Paired edits in a minibinder against a chalcone isomerase domain-containing protein

The target is the chalcone isomerase domain-containing protein from Halieaceae, and the binder is a 78-residue minibinder.

Target sequence: MKLLRNTTAALAMALAAAVIADPAPKATADPAGPLALVGEAQLDVMFWSIYRSRLYCPDGVYEPGVRPLRLEIEYLRAIRSEDLVKRTAEEWEQLGIEDPAQERWLATLRELWPDVEKNDVLAVELESDGRATFLHNDSRLGTVPDPAFGQAFVDIWLSPETSRPELRLALTGDRGS

Starting binder sequence: WRRRRRRRLVDGMSLDELRRELKRLAKDSILANLRRNGEEPDDPEEDLEAMAAYFAELESMTVDELKEAYRRPVDFPI

Backbone model:
């Protein structure tokens, strides 16, 4: 009962008001429509509140492979960057992702990612060409140009094989397969 | 692998065993967080209050709810 703390994400399904209140970021000349909130979810592990996530897609609609997209992670507690990188590697292993570039990707993340404090936002923006740009509290950290990286990274939350299918449903608005 | 192991164990566990094991996992997570950070970067009193509320919640949960809680991963995803 209380362990189903993702009700906030389900209640965020009243997104029509939020979409109206969030003017689209300036896009490159792509007619894909403005980025708008699709859904949000909170990750809890036992009694730990870990983070709140939000997914933004063109017109607020998620489809597999959609670009551009923005995924925000608002941390509810401090996490060291080395733990963020370790968790990334573990989630990729669980997803069965076996790209030869993985070690280079992890090394890049070790260079880019700061430690996060409570209330920090770490976001990734995937461009139409698949490049992934990371931001920390809206400050640009860097870009990973390999589109295989961007897809592998957001699959942690958005793949049907995610370790947290309840978060995926809340983020995608129950539209992904 | 860990999730599959817990699924097999949970089928044979009583209500009291499930509560005890979930409380143990919660206490272990406090210790693991302290070891990872050295000193707690968040408010440790707040964390202990949250754990106490969780313990109280476990006492009101059904066996099916406790089994579901025990099956969930205890590692943080990013």
């Amino acid at each position: 009962m209380k362990l189903l703390r993702n009700t906030t994400a389900a209640l965020a399904m009243a997104l029509a008001a939020a979409v109206i209140a969030d003017p689209a970021p300036k896009a490159t000349a792509d007619p894909a429509g403005p980025l708008a909130l699709v859904g949000e979810a909170q990750l809890d592990v036992m009694f730990w509140s870990i983070y709140r996530s939000r997914l933004y897609c063109p017109d607020g609609v998620y489809e597999p492979g959609v670009r551009p997209l923005r995924l925000e992670i608002e941390y509810l507690r401090a996490i060291r960057s080395e733990d963020l990188v370790k968790r990334t590697a573990e989630e990729w292993e669980q997803l069965g992702i076996e790209d030869p570039a993985q070690e280079r990707w992890l090394a890049t993340l070790r260079e880019l990612w700061p430690d996060v404090e409570k209330n920090d936002v770490l976001a990734v923006e995937l461009e139409s060409d698949g490049r992934a740009t990371f931001l920390h509290n809206d400050s640009r950290l860097g870009t990973v140009p390999d589109p295989a990286f961007g897809q592998a990274f957001v699959d942690i939350w958005l793949s049907p094989e995610t370790s947290r299918p309840e978060l995926r449903l809340a983020l995608t608005g129950d539209r992904g397969s | 692998w860990r999730r599959r192991r817990r699924r097999r164990l949970v089928d044979g566990m009583s209500l009291d065993e499930l509560r005890r094991e979930l409380k143990r996992l919660a206490k272990d997570s406090i210790l693991a967080n302290l070891r990872r950070n050295g000193e707690e970067p968040d408010d440790p009193e707040e964390d202990l209050e949250a754990m106490a509320a969780y313990f109280a919640e476990l006492e009101s949960m059904t066996v099916d709810e406790l089994k579901e809680a025990y099956r969930r991963p205890v590692d943080f995803p990013i």

Every structure and every effect on binding described here is a plausible estimate from a structure prediction model; nothing has been measured.

The first mutant carries Ser29Glu + Glu65Phe. In the starting design, binder Ser29 on helix 2 hydrogen-bonds to target Trp48 and packs against it, while Glu65 on helix 4 has no steady contact with the target. The mutant ranks far lower than the starting design, which remains the parent. The model no longer places the binder with confidence, so no new contacts can be read. One plausible reason is that a larger, charged Glu sits poorly where a small Ser met an aromatic ring, though the pair does not separate the two edits.

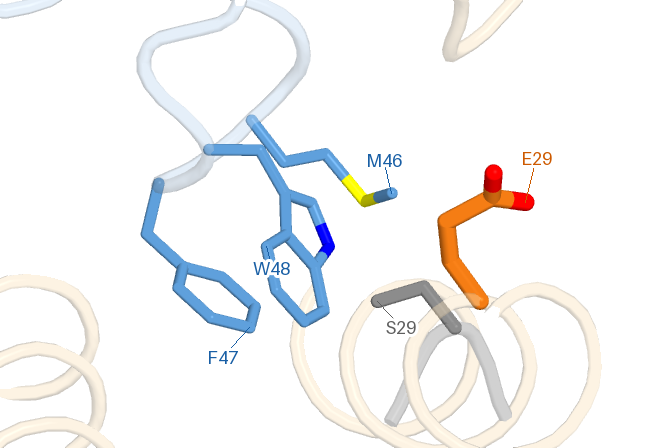
Close-up of Ser29Glu laid onto the parent's pose, with the old side chain in gray, the new one in orange and target residues Met46, Phe47 and Trp48 in blue. These views use one predicted model apiece and draw its polar contacts as dashes; the text goes by what most predictions agree on, which may be fewer bonds.

Arg36Glu + Tyr54Phe comes next. Arg36, on helix 2, forms a salt bridge with target Asp83, and its backbone hydrogen-bonds to target Arg80. Tyr54, on helix 3, packs on target Met46 and Phe47. In silico, this mutant underperforms the parent by a wide margin and is not carried forward. Its pose is again too uncertain to interpret. Arg36Glu would replace an attraction to Asp83 with a repulsion, which may explain the loss, but Tyr54Phe is present too.

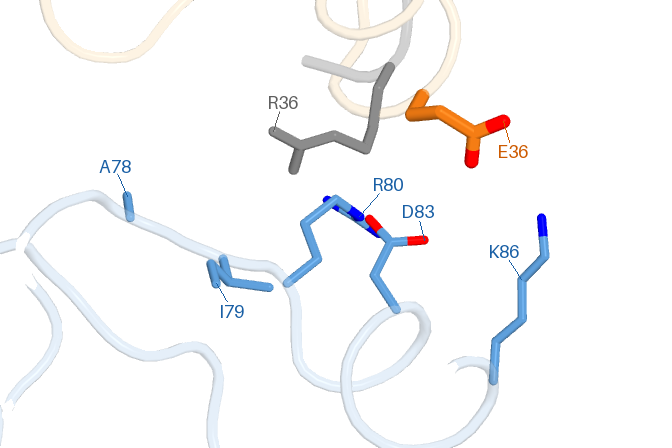
Close-up of Arg36Glu with target residues Ala78, Ile79, Arg80, Asp83 and Lys86.

Ile30Leu + Asn37His changes two helix 2 positions. Ile30 packs on target Phe47 and Trp48; Asn37 makes only slight contact with target Arg80. The mutant scores above the parent and replaces it, so both edits are kept. Leu30 packs on the same two aromatic residues, and His37 lies lightly against target Ala78 instead of Arg80. These contacts are too similar to the old ones to explain the gain.

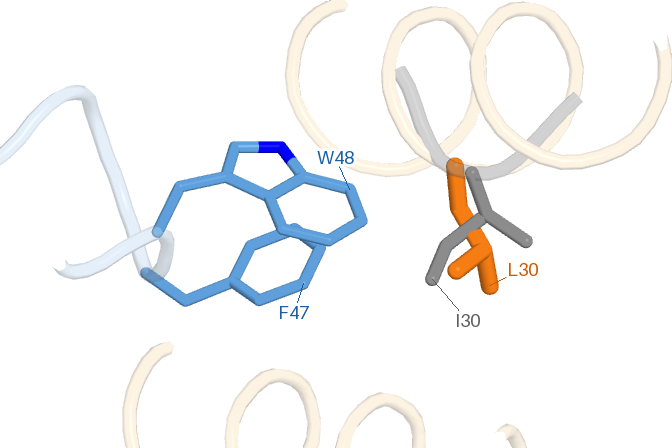
Close-up of Ile30Leu with target residues Phe47 and Trp48.

The following mutant combines Met51Trp + Pro77His. Met51 packs on target Phe47 from helix 3, and Pro77, in the C-terminal loop, packs on target Asp83 and Arg87. The result ranks far below the parent, which stands. No reliable pose remains from which to read contacts. The bulk of Trp may be hard to fit beside Phe47, but the contribution of Pro77His cannot be ruled out.

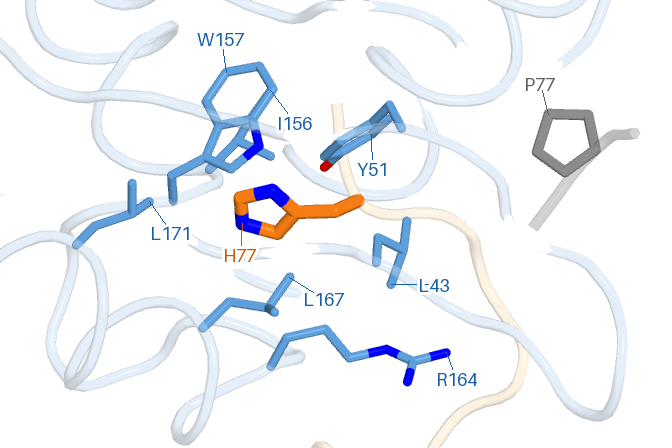
Close-up of Pro77His laid onto the parent's pose, with target residues including Tyr51, Trp157 and Arg164.

Pro73Ala + Pro77Asn edits two prolines near the C-terminus. Pro73, on helix 4, lightly touches target Val45 and Arg164, while Pro77 still packs on Asp83 and Arg87. This mutant outperforms the parent in silico and becomes the new parent with both edits. The pose shifts: Ala73 now packs on target Met46, and Asn77 only grazes target Lys86. Elsewhere, binder Asn33 gains a hydrogen bond to target Arg77, Arg72 packs on target Arg164 and Phe76 reaches Met46. In exchange, Asp47 loses its salt bridge with Arg77 and Val74 leaves Met46. Binder Asp75 also moves away from target Glu90, and relief of that like-charge contact may help.

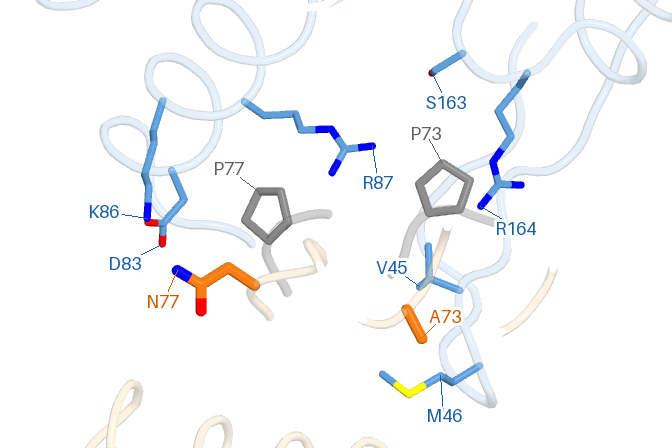
Close-up of Pro73Ala and Pro77Asn with target residues including Met46, Lys86, Arg87 and Arg164.

Arg36Lys + Tyr54Phe returns to two positions already seen. Arg36 still pairs with Asp83 and hydrogen-bonds through its backbone to Arg80; Tyr54 still packs on Met46 and Phe47. The mutant scores level with the parent and is not adopted. Although the pose shifts, Lys36 keeps the salt bridge with Asp83 and Phe54 keeps both packing contacts. Positive charge at 36 and an aromatic ring at 54 appear to be enough here, which makes Arg36Glu the likelier culprit in the earlier mutant that also carried Tyr54Phe.

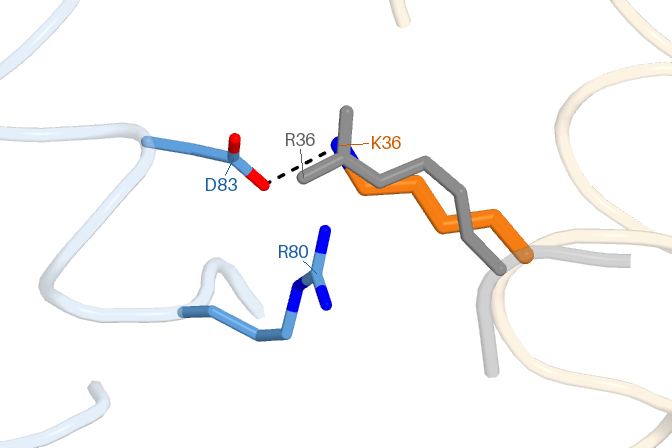
Close-up of Arg36Lys with target residues Arg80 and Asp83.

In Arg3Glu + Asp47Glu, the first edit is on helix 1, where the Arg3 side chain hydrogen-bonds to the backbone of target Glu90. The second is on helix 3, where Asp47 packs on Trp48. The mutant ranks about even with the parent, which is retained. Glu3 makes only slight contact with target Gln94, while Glu47 still packs on Trp48. The Arg3 hydrogen bond therefore seems to add little, unless the other edit compensates.

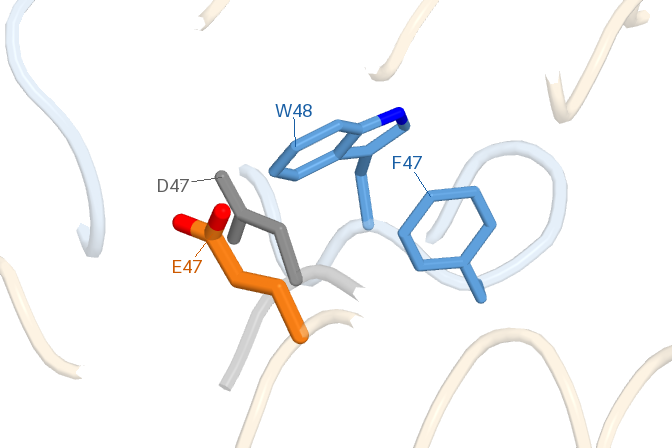
Close-up of Asp47Glu with target residues Phe47 and Trp48.

Arg36His + Ile78Val pairs the helix 2 salt-bridge position with the C-terminal residue. Ile78 packs on target Trp48 and Arg77. The mutant scores below the parent, and neither edit is kept. His36 hydrogen-bonds to Arg80 but no longer pairs with Asp83. Val78 has no steady contact, and Asn33 loses its hydrogen bond to Arg77. The lost salt bridge and the lost nonpolar contact may both contribute.

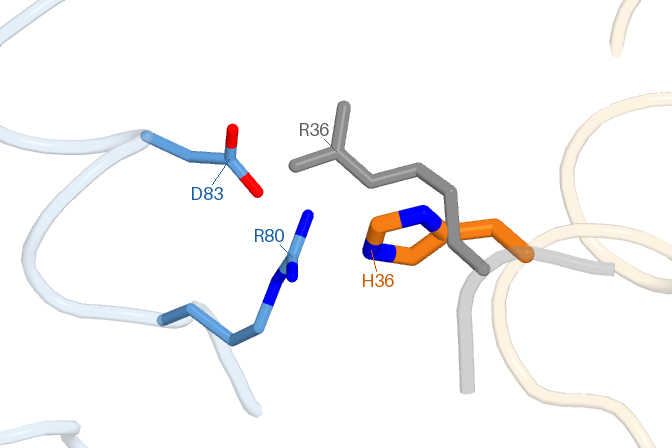
Close-up of Arg36His with target residues Arg80 and Asp83.

Arg7Glu + Arg72Asn removes two positive charges. Arg7, on helix 1, has no steady target contact. Arg72, on helix 4, forms a salt bridge with target Glu166 and packs on Arg164 despite their like charges. In silico the mutant performs about as well as the parent, which stays in place. Glu7 remains without contact, while Asn72 packs on Arg164 and hydrogen-bonds to it. Binder Glu68 now lies near Glu166, a like-charge pairing. The polar contact with Arg164 may offset the lost salt bridge.

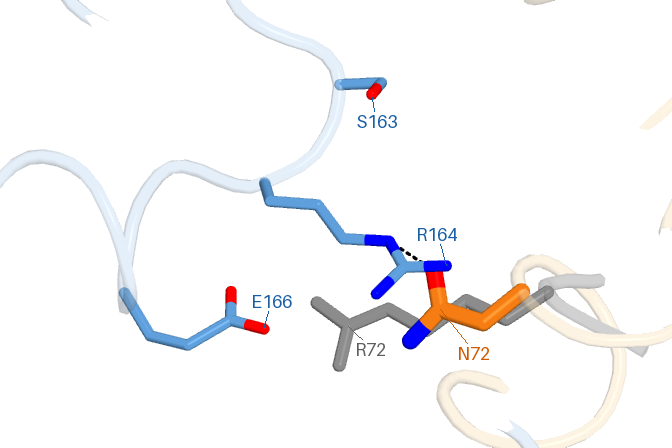
Close-up of Arg72Asn with target residues Ser163, Arg164 and Glu166.

Tyr54Ala + Ile78Leu alters two packing residues: Tyr54 against Met46 and Phe47, and Ile78 against Trp48 and Arg77. The mutant ranks far lower, leaving the parent unchanged, and its pose cannot be trusted. Since Phe is tolerated at 54, loss of the aromatic ring is a reasonable suspect, although Ile78Leu is not tested alone.

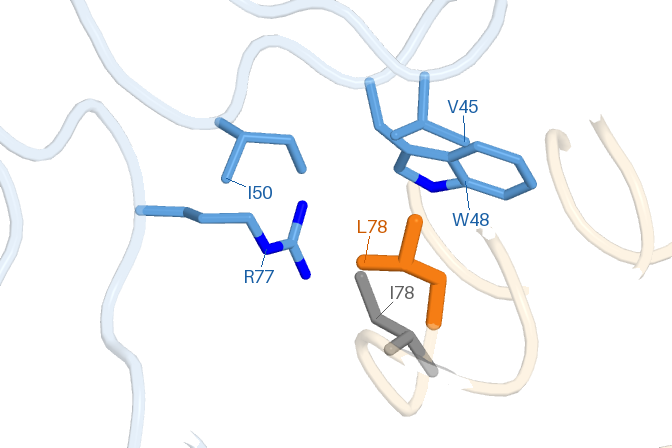
Close-up of Ile78Leu with target residues Val45, Trp48, Ile50 and Arg77.

Ala26Ile + Ile78Asp introduces a larger side chain on helix 2, where Ala26 packs on Phe47, and a charge at the C-terminal residue that packs on Trp48 and Arg77. The mutant falls far below the parent and is dropped. Again the model offers no dependable pose. Crowding at Phe47 and a charge in place of a nonpolar contact are both possible causes.

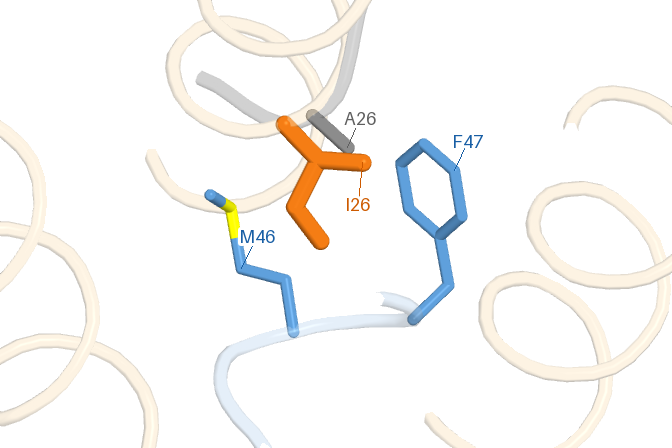
Close-up of Ala26Ile laid onto the parent's pose, with target residues Met46 and Phe47.

Asp42Phe + Ala50Val affects a loop and helix 3. Asp42 lies loosely near target Arg77, Ala78 and Lys118; Ala50 packs on Phe47. This mutant underperforms the parent in silico, so the parent is kept. Phe42 has no steady contact, whereas Val50 still packs on Phe47. Losing a negative charge near Arg77 and Lys118 may matter, but the edits are not separated.

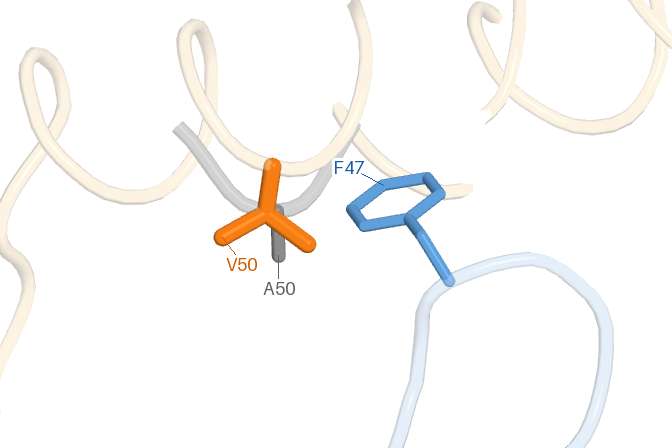
Close-up of Ala50Val with target residue Phe47.

Asn33Tyr + Arg36Lys places both edits on helix 2. Asn33 packs on Trp48 and hydrogen-bonds to Arg77, and Arg36 has its salt bridge with Asp83 and backbone hydrogen bond to Arg80. The mutant outranks the parent and takes its place, with both edits carried forward. Tyr33 still packs on Trp48, and its side chain hydrogen-bonds to the backbone of Ala78. Lys36 retains both earlier interactions and packs on Arg80 and Asp83. His37 now packs on Ala78 and Ile79, and Asp47 regains its salt bridge with Arg77, while Ser29 and Asp47 stop packing on Trp48. The aromatic Tyr probably suits this surface, but the gain belongs to the pair.

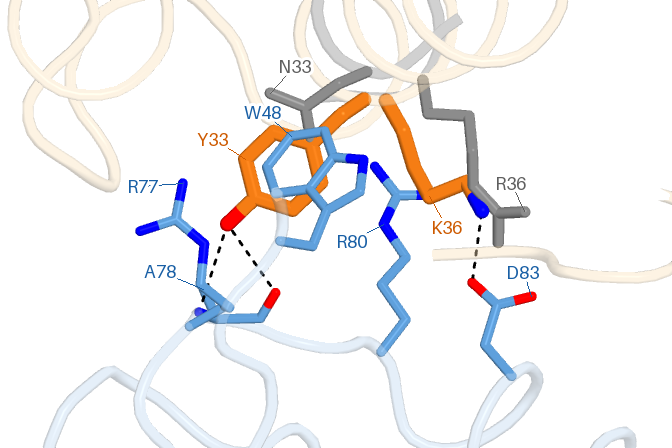
Close-up of Asn33Tyr and Arg36Lys with target residues Trp48, Arg77, Ala78, Arg80 and Asp83.

Ala26Ser + Ala50Asp makes two small residues facing Phe47 more polar. The mutant scores far below the parent, which survives. Ser26 still packs on Phe47, but Asp50 only brushes it. The pose shifts, and the hydrogen bonds from Ser29 to Trp48 and from Tyr33 to the Ala78 backbone disappear, as does Lys36 packing on Arg80. A charge against the nonpolar Phe47 ring is the likeliest problem.

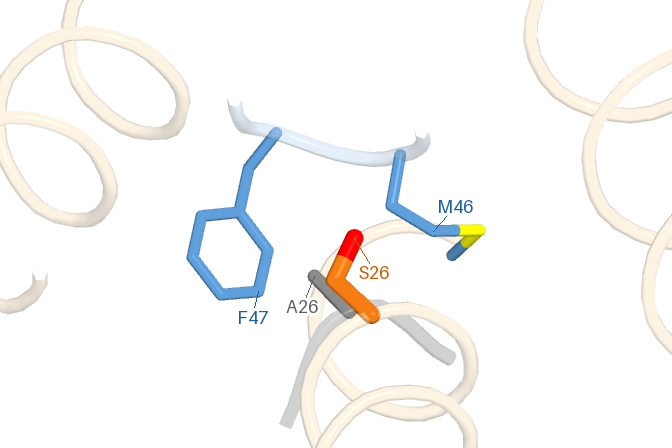
Close-up of Ala26Ser, with the old binder laid onto the new pose and target residues Met46 and Phe47.

Val74Tyr + Phe76Met changes the C-terminal segment. Val74 has no steady contact, while Phe76 packs on Val45, Met46, Trp48 and Ile50. The mutant ranks lower than the parent and is not kept. Tyr74 also lacks steady contact, and Met76 loses Ile50. Binder Asp75 gains a backbone hydrogen bond to target Arg87 and Asn77 packs on Lys86, but Leu30 no longer packs on Phe47. Reduced nonpolar and aromatic contact may outweigh the polar gains.

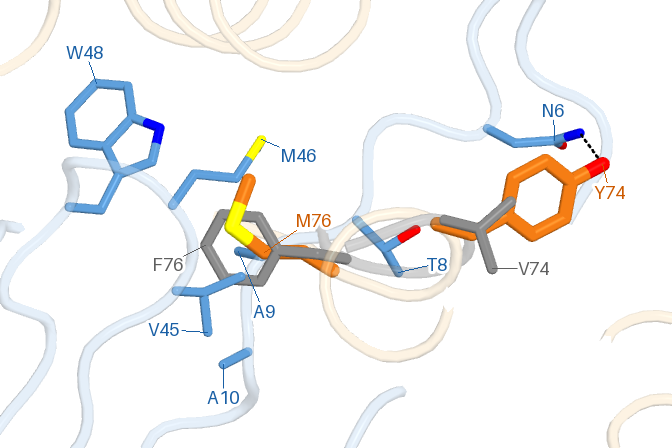
Close-up of Val74Tyr and Phe76Met, with the old binder laid onto the new pose and target residues including Val45, Met46 and Trp48.

The best design overall is the Asn33Tyr + Arg36Lys mutant, which also carries Ile30Leu, Asn37His, Pro73Ala and Pro77Asn. It ranks far above the starting design, and its predicted interface is confident.

Final binder sequence: WRRRRRRRLVDGMSLDELRRELKRLAKDSLLAYLRKHGEEPDDPEEDLEAMAAYFAELESMTVDELKEAYRRAVDFNI

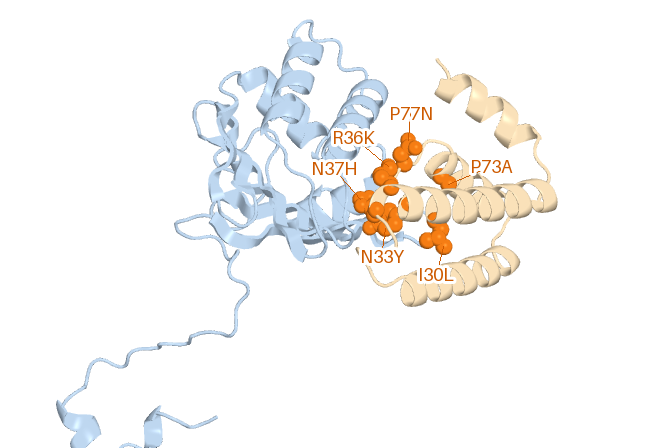
The whole final complex, with the target in pale blue, the binder in pale orange and the side chains that differ from the start shown as orange spheres.

For this target, the predictions favor a nonpolar binder surface around Met46, Phe47 and Trp48, edged by matched charges. Facing Phe47, positions 26 and 50 are best left as small Ala: every mutant with a larger or more polar residue there ranks lower, though always alongside a second edit. Leu30 and Met51 supply nonpolar packing, and position 54 appears to need an aromatic ring, either Tyr or Phe. Phe76 and Ile78 extend the nonpolar contact, and none of the replacements tried at either position appears in a higher-ranking mutant. Position 36 calls for a positive side chain, Lys or Arg, to pair with Asp83; Glu and His both appear in lower-ranking mutants. Tyr33 looks favorable beside Trp48 and Ala78, and negative charge at 42 and 47 suits Arg77. Positions 3 and 72 seem more forgiving. What to avoid is negative charge facing Asp83, charge against Phe47, and the loss of nonpolar contact at the C-terminus.